# Fitting an antibody to a bacterial YwqK family antitoxin

A surface that mixes charged and nonpolar groups poses a double problem: a binder must cover the nonpolar patches while compensating for the water it strips from each charge. This site on a bacterial YwqK family antitoxin is such a surface, with arginines, lysines and acidic residues scattered among aromatic and aliphatic side chains. The binder is an antibody Fv. All structures and binding effects described here are computed, not measured.

Target sequence: MGAEEFGGDGVHVERHRDGSVRARGPVLDGKPEGYWEWFRLDGTKLRSGHFTDGEPVGEWATYDRQGRLYKTTQR

Starting Fv sequences: VH: QITLKESGPTLVKPTQTLTLTCTVSGFSLTDDDVNWIRQPPGKALEWLGVILRTGVLFYNAAFMSRLTITKDNSKNQVVLTMNNMDPVDTATYYCARTDEGTDIQGFDYWGQGTLVTVSS VL: DIQMTQSPSSLSASVGDRVTITCKASQDIDDWLAWYQQKPGKAPKLLIYDATNRFTGVPDRFSGSGYGTDFTFTISSLQPEDIATYFCQQGWLSSPTFGQGTKLEIK

In silico complex, binder last:
Amino acid sequence: MGAEEFGGDGVHVERHRDGSVRARGPVLDGKPEGYWEWFRLDGTKLRSGHFTDGEPVGEWATYDRQGRLYKTTQR
Amino acid sequence: QITLKESGPTLVKPTQTLTLTCTVSGFSLTDDDVNWIRQPPGKALEWLGVILRTGVLFYNAAFMSRLTITKDNSKNQVVLTMNNMDPVDTATYYCARTDEGTDIQGFDYWGQGTLVTVSS
Amino acid sequence: DIQMTQSPSSLSASVGDRVTITCKASQDIDDWLAWYQQKPGKAPKLLIYDATNRFTGVPDRFSGSGYGTDFTFTISSLQPEDIATYFCQQGWLSSPTFGQGTKLEIK
Repeated sequence: MGAEEFGGDGVHVERHRDGSVRARGPVLDGKPEGYWEWFRLDGTKLRSGHFTDGEPVGEWATYDRQGRLYKTTQR
Repeated sequence: QITLKESGPTLVKPTQTLTLTCTVSGFSLTDDDVNWIRQPPGKALEWLGVILRTGVLFYNAAFMSRLTITKDNSKNQVVLTMNNMDPVDTATYYCARTDEGTDIQGFDYWGQGTLVTVSS
Repeated sequence: DIQMTQSPSSLSASVGDRVTITCKASQDIDDWLAWYQQKPGKAPKLLIYDATNRFTGVPDRFSGSGYGTDFTFTISSLQPEDIATYFCQQGWLSSPTFGQGTKLEIK
């Protein structure tokens, strides 16, 4: 099993040193799976997107410091 | 003192599998992440992937069909395996740490690197 | 992937000069930008993280600034030992990418 568990359903949470969420998402067979989110130290969302079998798939979003969608990239 | 050191073959034939070992000291693989990064001669660095302290793996999509990263926390070793090597994969290969205990957005300690040449 | 474009590709300057190198990101990366020094045959050394913070032991003549897409790295007074290639790097969990580097020489 890999990352720090939060919520008990195979969702892994990585944290900044102050305890706030740095990244979270499901893990399957040691690789990212499903919807993942990344957060800045101030709590605003930085990036999100989906993995299938460890590969980034579909639309990936980057957000500005105001939490607004800045850019999407197709993977 | 924190150190990382890459070891493995320096010459690989096309189509063969490369296996490199990163041996770490001065920190625990259960506390921090180890990345693999390569630099083709005269070109920019390319990030290959990371194994997090928890064992979760992230790979560069351009390489992930050919990459496997594993680790043995008790041996302080992180292993890179890269299949189907091609002459364009000739590069210096580095392992580098990301400190999970701080909010540093970079690779703070690097191994010295090992040049891997792919040729017949 | 996020492209990092560095300027200039090479630079020649005298000891004591102020040296400025820029990186432009293809999309907003906030302050998730690092600067590295790499001497021939050696591994990179981290100088600046989070765009503006000096890493441990880095002399204060090295500094960084910027936010969003446009970033600047400065050596306030060039020393002989600063001959190296300098490059920027974005992100950490978003498939980090690197600038192509700026080769700095003393004239």

Numbering is sequential along each chain. In the starting model, heavy-chain F58 rests against target P32, W36 and F51, while light-chain W32 covers target L46. Each mutant is made from the running best, initially this design, and compared with it.

## 1. Heavy-chain E100->T

Introducing E100->T is predicted to raise binding greatly. In CDR-H3, the glutamate sits near the like charge of target E14. Threonine instead lies against target R22 and shares a backbone hydrogen bond with target R17. The pose shifts: heavy-chain D32 and D33 gain salt bridges to target R17 and R22, respectively, while light-chain bridges to target R40 and R75 disappear. Relief of repulsion probably permits this closer fit. The mutant becomes the running best.

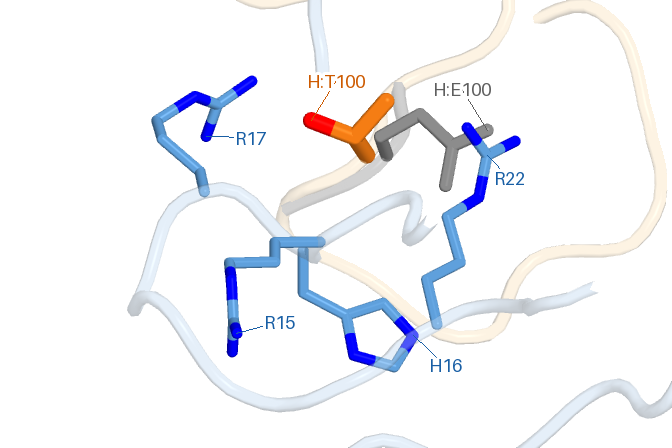
Heavy-chain E100->T, with the old binder laid onto the new pose, shows the old side chain in gray, the new in orange, and target R15, H16, R17 and R22 in blue. Throughout, dashed lines are the polar contacts of just the one model drawn; only those that persist from model to model count as bonds in the text.

## 2. Heavy-chain T100->G

One would expect the T100->G mutant to bind more weakly. Threonine's contacts with target R17 and R22 give way to a backbone hydrogen bond with R22. Glycine is also uncharged, so threonine seems to offer more than neutrality, perhaps packing or loop restraint. T100 stays.

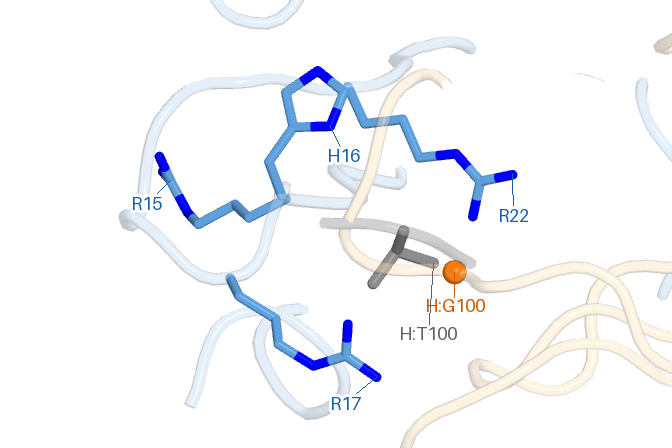
Heavy-chain T100->G is shown with target R15, H16, R17 and R22.

## 3. Heavy-chain G101->Y

G101->Y is likely very detrimental to binding. This CDR-H3 glycine only grazes target R17 and L41. The tyrosine mutant cannot be placed reliably, so its contacts are unknown. The loop may need glycine's small size or backbone freedom, and G101 is kept.

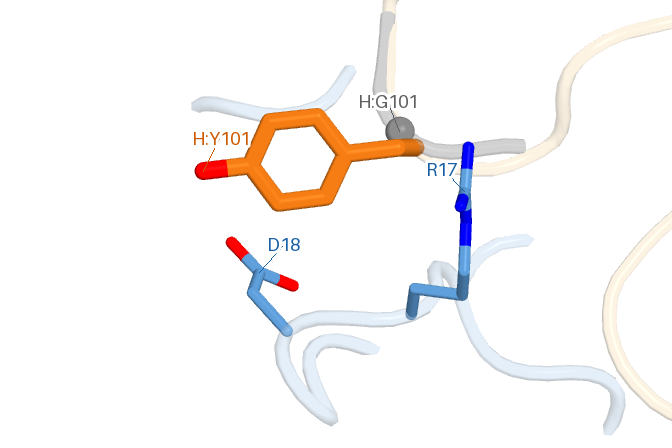
Heavy-chain G101->Y is shown with target R17 and D18.

## 4. Light-chain D50->F

Introducing D50->F is predicted to leave binding about the same. The CDR-L2 aspartate forms a salt bridge with target R65, which phenylalanine merely brushes. That bridge apparently contributes little overall, as is common when water competes for the charges. The change is not carried forward.

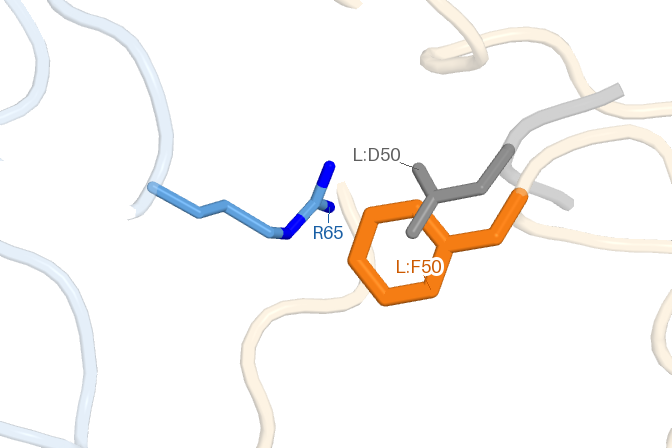
Light-chain D50->F is shown with target R65.

## 5. Heavy-chain G101->D

One would expect the G101->D mutant to bind far more weakly. Unlike glycine, aspartate packs against target R17 and pairs with its charge. However, heavy-chain T100 loses its backbone bond to that arginine, and light-chain D30 stops packing against target Y70. As with tyrosine, a side chain here may disturb the loop, at a cost the salt bridge cannot repay. Glycine stays.

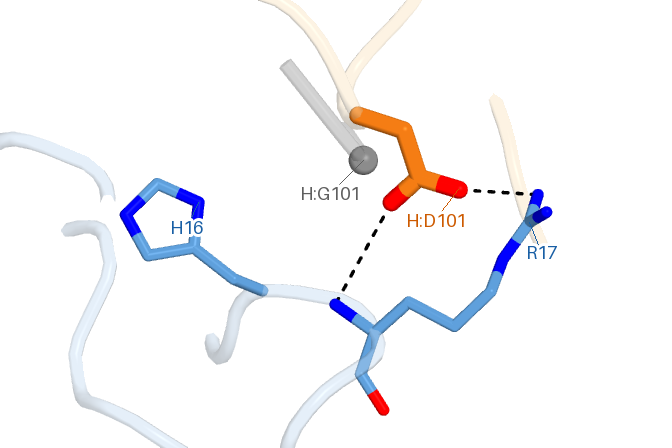
Heavy-chain G101->D is shown with target H16 and R17.

## 6. Heavy-chain L57->V

L57->V is likely detrimental to binding. In CDR-H2, leucine shares a backbone hydrogen bond with target G30, which valine scarcely reaches. Heavy-chain F58, Y59 and M64 also lose their respective packing against target W38, K31 and E55. Leucine's particular shape may help seat this whole segment, and it is retained.

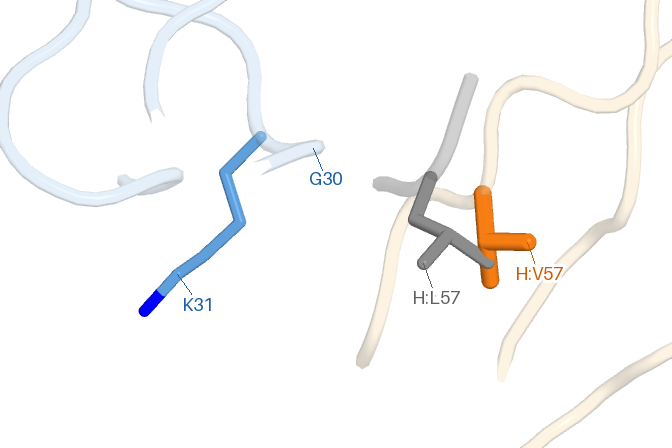
Heavy-chain L57->V is shown with target G30 and K31.

## 7. Heavy-chain Y59->W

Introducing Y59->W is predicted to lower binding. The CDR-H2 tyrosine lies against target K31, whereas tryptophan finds no lasting contact. The larger indole may fit this position less well than a phenol ring. Y59 remains.

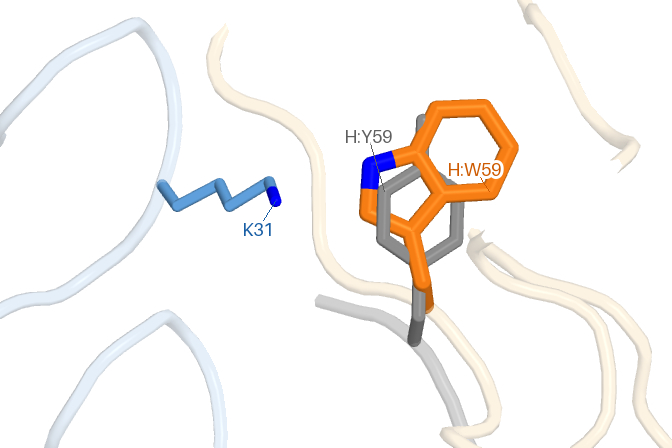
Heavy-chain Y59->W is shown with target K31.

## 8. Light-chain W32->F

One would expect the W32->F mutant to bind about as tightly as the running best. In CDR-L1, tryptophan covers target L46, R47 and T62. Phenylalanine still covers L46 and T62, suggesting that a smaller aromatic ring suffices. The running best keeps W32.

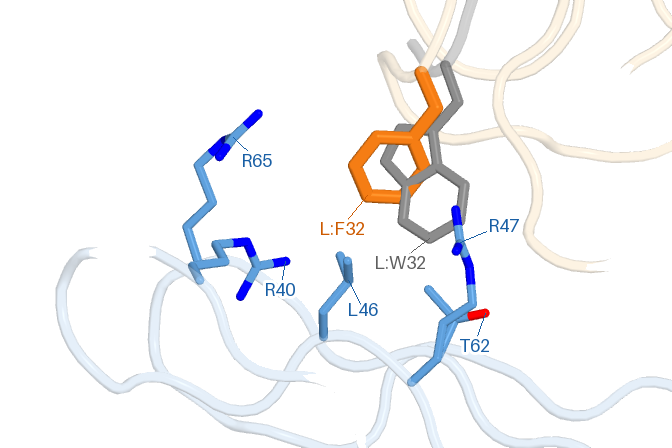
Light-chain W32->F is shown with target R40, L46, R47, T62 and R65.

## 9. Heavy-chain L57->D

L57->D is expected to be highly detrimental to binding. The backbone bond to target G30 vanishes, and aspartate holds no steady contact. As the pose shifts, heavy-chain T54 leaves target H12 and E14, and heavy-chain F58 leaves target W38. New light-chain hydrogen bonds to target R75 and T62 apparently cannot compensate. A short, charged side chain seems poorly suited to seating CDR-H2, and the change is dropped.

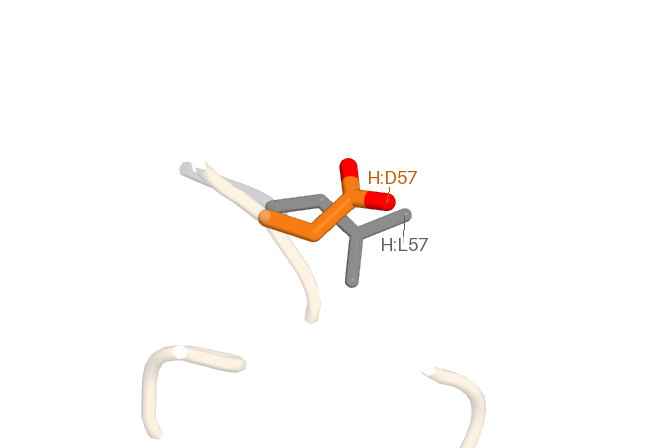
Heavy-chain L57->D is shown with the old binder laid onto the new pose and no target residue close enough to draw.

## 10. Heavy-chain D32->Q

Introducing D32->Q is predicted to lower binding sharply. The CDR-H1 aspartate forms a salt bridge with target R17, while neutral glutamine makes only glancing contact. Heavy-chain T100 gains a hydrogen bond to target H16, and heavy-chain R97 no longer crowds target R17 with like charge, but the lost bridge appears to matter more. D32 stays.

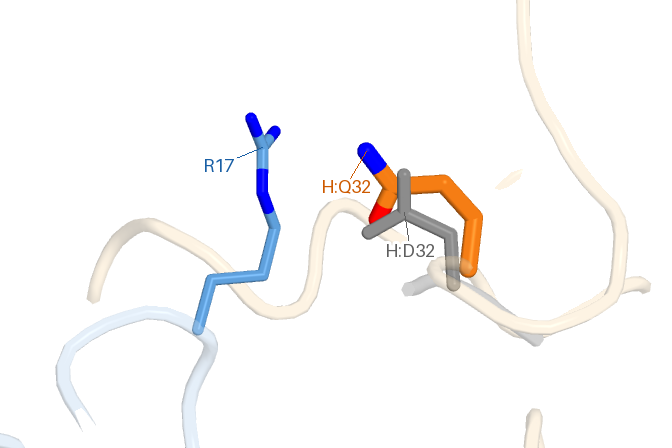
Heavy-chain D32->Q is shown with target R17.

## 11. Light-chain L93->Q

One would expect the L93->Q mutant to bind more tightly. In CDR-L3, leucine packs against target W38 and R47, whereas glutamine only skims target R47 and R75. The gain probably comes through its neighbors: the backbones of light-chain G91 and W92 now hydrogen-bond to target R47, and W92 settles against target T62. This mutant becomes the running best.

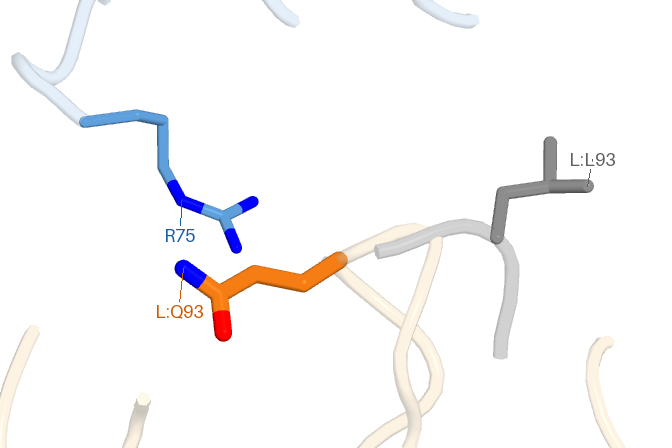
Light-chain L93->Q is shown with target R75, the old binder laid onto the new pose.

## 12. Heavy-chain D103->S

D103->S is likely very detrimental to binding. The CDR-H3 aspartate nestles against target R40 and L41 and hydrogen-bonds to the L41 backbone. Serine hardly reaches L41. Light-chain contacts also rearrange, losing a salt bridge to target R65 and gaining one to target K71. Aspartate's reach and strong hydrogen-bond acceptors probably anchor the loop, and it is kept.

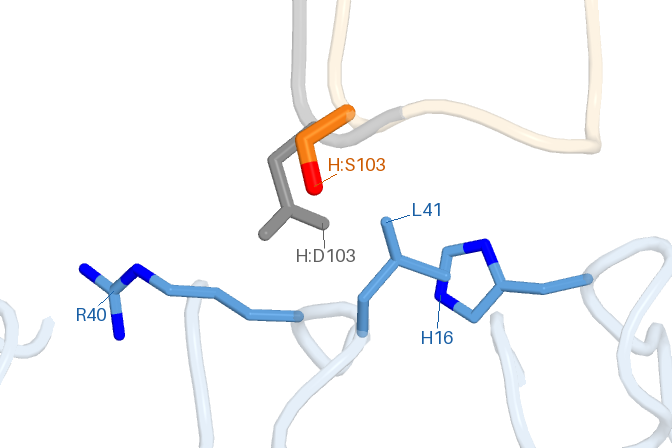
Heavy-chain D103->S is shown with target H16, R40 and L41.

## 13. Heavy-chain Q105->F

Introducing Q105->F is predicted to lower binding. This CDR-H3 glutamine hydrogen-bonds to target R47. Phenylalanine lacks an equivalent acceptor and makes no persistent contact, which plausibly explains the loss. Q105 remains.

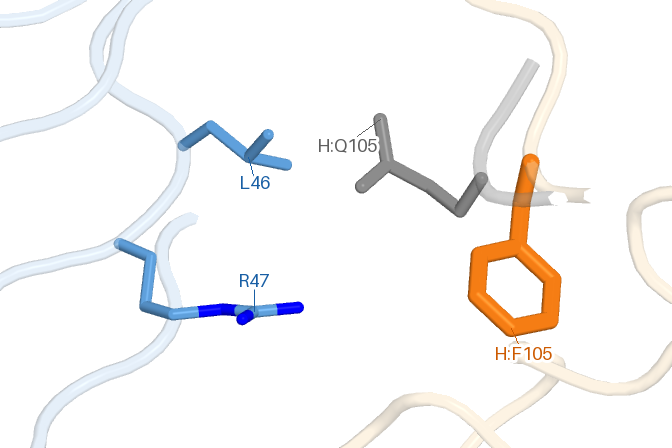
Heavy-chain Q105->F is shown with target L46 and R47.

## 14. Heavy-chain L57->K

One would expect the L57->K mutant to bind more weakly. Lysine preserves the backbone bond to target G30, and heavy-chain V56 even gains packing against target V27, so the contacts do not explain the result. Leucine stays, having outperformed valine, aspartate and lysine; its advantage seems to extend beyond that bond.

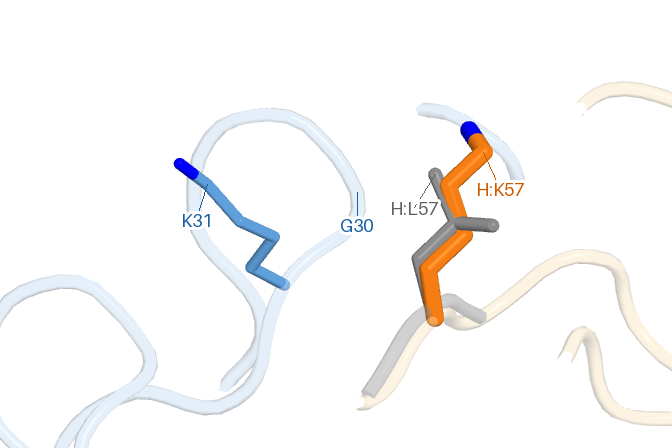
Heavy-chain L57->K is shown with target G30 and K31.

## 15. Light-chain S95->P

S95->P is likely beneficial for binding. Neither residue at this CDR-L3 position holds a target contact, so proline may act by restricting the loop's backbone. Elsewhere, heavy-chain R53 and T100 gain hydrogen bonds to the backbones of target H16 and R17, respectively, and light-chain D30 replaces D28 in bonding to target Y70. Some heavy-chain packing against target W36 and R22 is lost. The mutant becomes the running best.

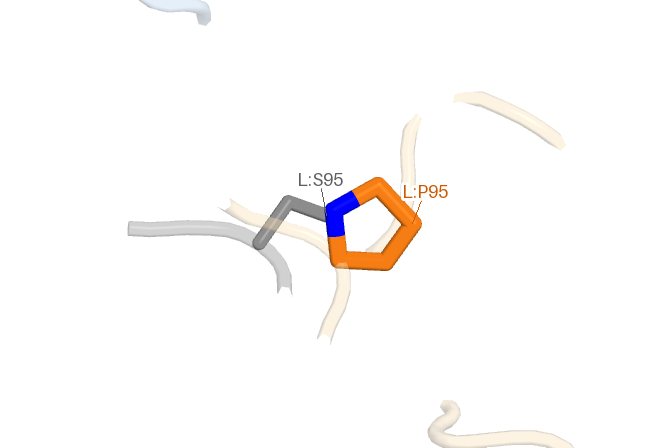
Light-chain S95->P is shown with no target residue close enough to draw.

## 16. Light-chain W32->F

Introducing W32->F into the updated running best is predicted to leave binding essentially intact. Tryptophan's packing against target L46 and R47 dwindles to slight contact, and heavy-chain T100 loses a hydrogen bond to target R17. Either aromatic ring again seems adequate, despite the looser fit. W32 is retained.

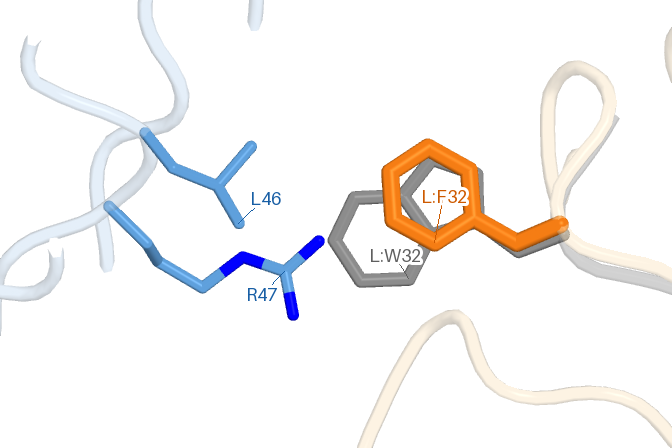
Light-chain W32->F is shown with target L46 and R47.

## 17. Heavy-chain Y59->W

One would expect Y59->W, in this newer background, to weaken binding. Here both rings rest against target K31, so lost contact cannot explain the result. Tyrosine's shape or hydroxyl may simply suit the position better, and it stays.

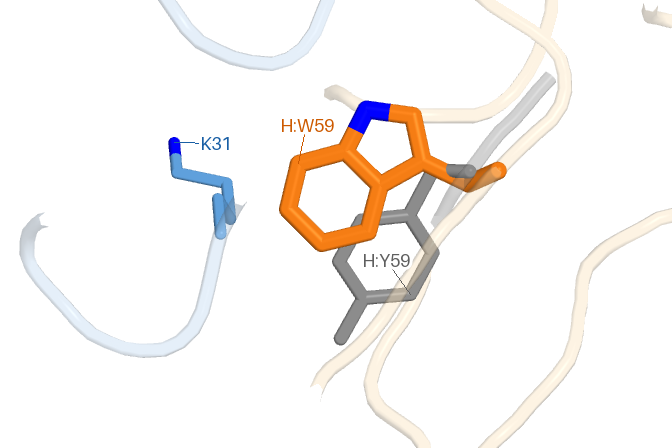
Heavy-chain Y59->W is shown with target K31.

## What the target favors

The best design overall carries heavy-chain E100->T + light-chain L93->Q + light-chain S95->P. It is predicted to bind far better than the start, and its interface is modelled with confidence.

Final Fv sequences: VH: QITLKESGPTLVKPTQTLTLTCTVSGFSLTDDDVNWIRQPPGKALEWLGVILRTGVLFYNAAFMSRLTITKDNSKNQVVLTMNNMDPVDTATYYCARTDTGTDIQGFDYWGQGTLVTVSS VL: DIQMTQSPSSLSASVGDRVTITCKASQDIDDWLAWYQQKPGKAPKLLIYDATNRFTGVPDRFSGSGYGTDFTFTISSLQPEDIATYFCQQGWQSPPTFGQGTKLEIK

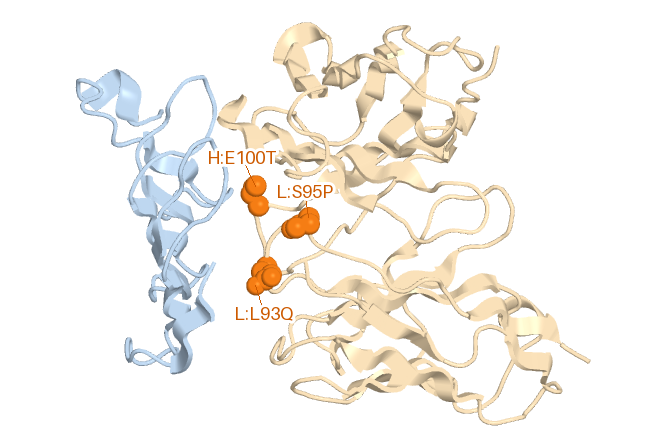
The whole final complex shows the target in pale blue, the binder in pale orange, and side chains that differ from the start as orange spheres.

The predictions favor a precise heavy-chain fit around target R17, with an aspartate at heavy-chain position 32 to pair with it, threonine at 100 and glycine at 101. They also favor hydrogen-bond acceptors at heavy-chain 103 and 105: aspartate for the backbone of target L41 and glutamine for target R47. Beside target G30 and K31, heavy-chain L57 and Y59 are preferred to every replacement tried.

In the light chain, the predictions favor polar glutamine at 93 and rigid proline at 95, probably for how they position other residues. Light-chain position 32 accepts tryptophan or phenylalanine, and position 50 can forgo its salt bridge.

They disfavor extra aromatic bulk at heavy-chain 59, 101 and 105, and negative charge at heavy-chain 57, 100 and 101. Even on this arginine-rich surface, an acid is expected to help only where it reaches a partner without meeting a like charge or disrupting backbone hydrogen bonds.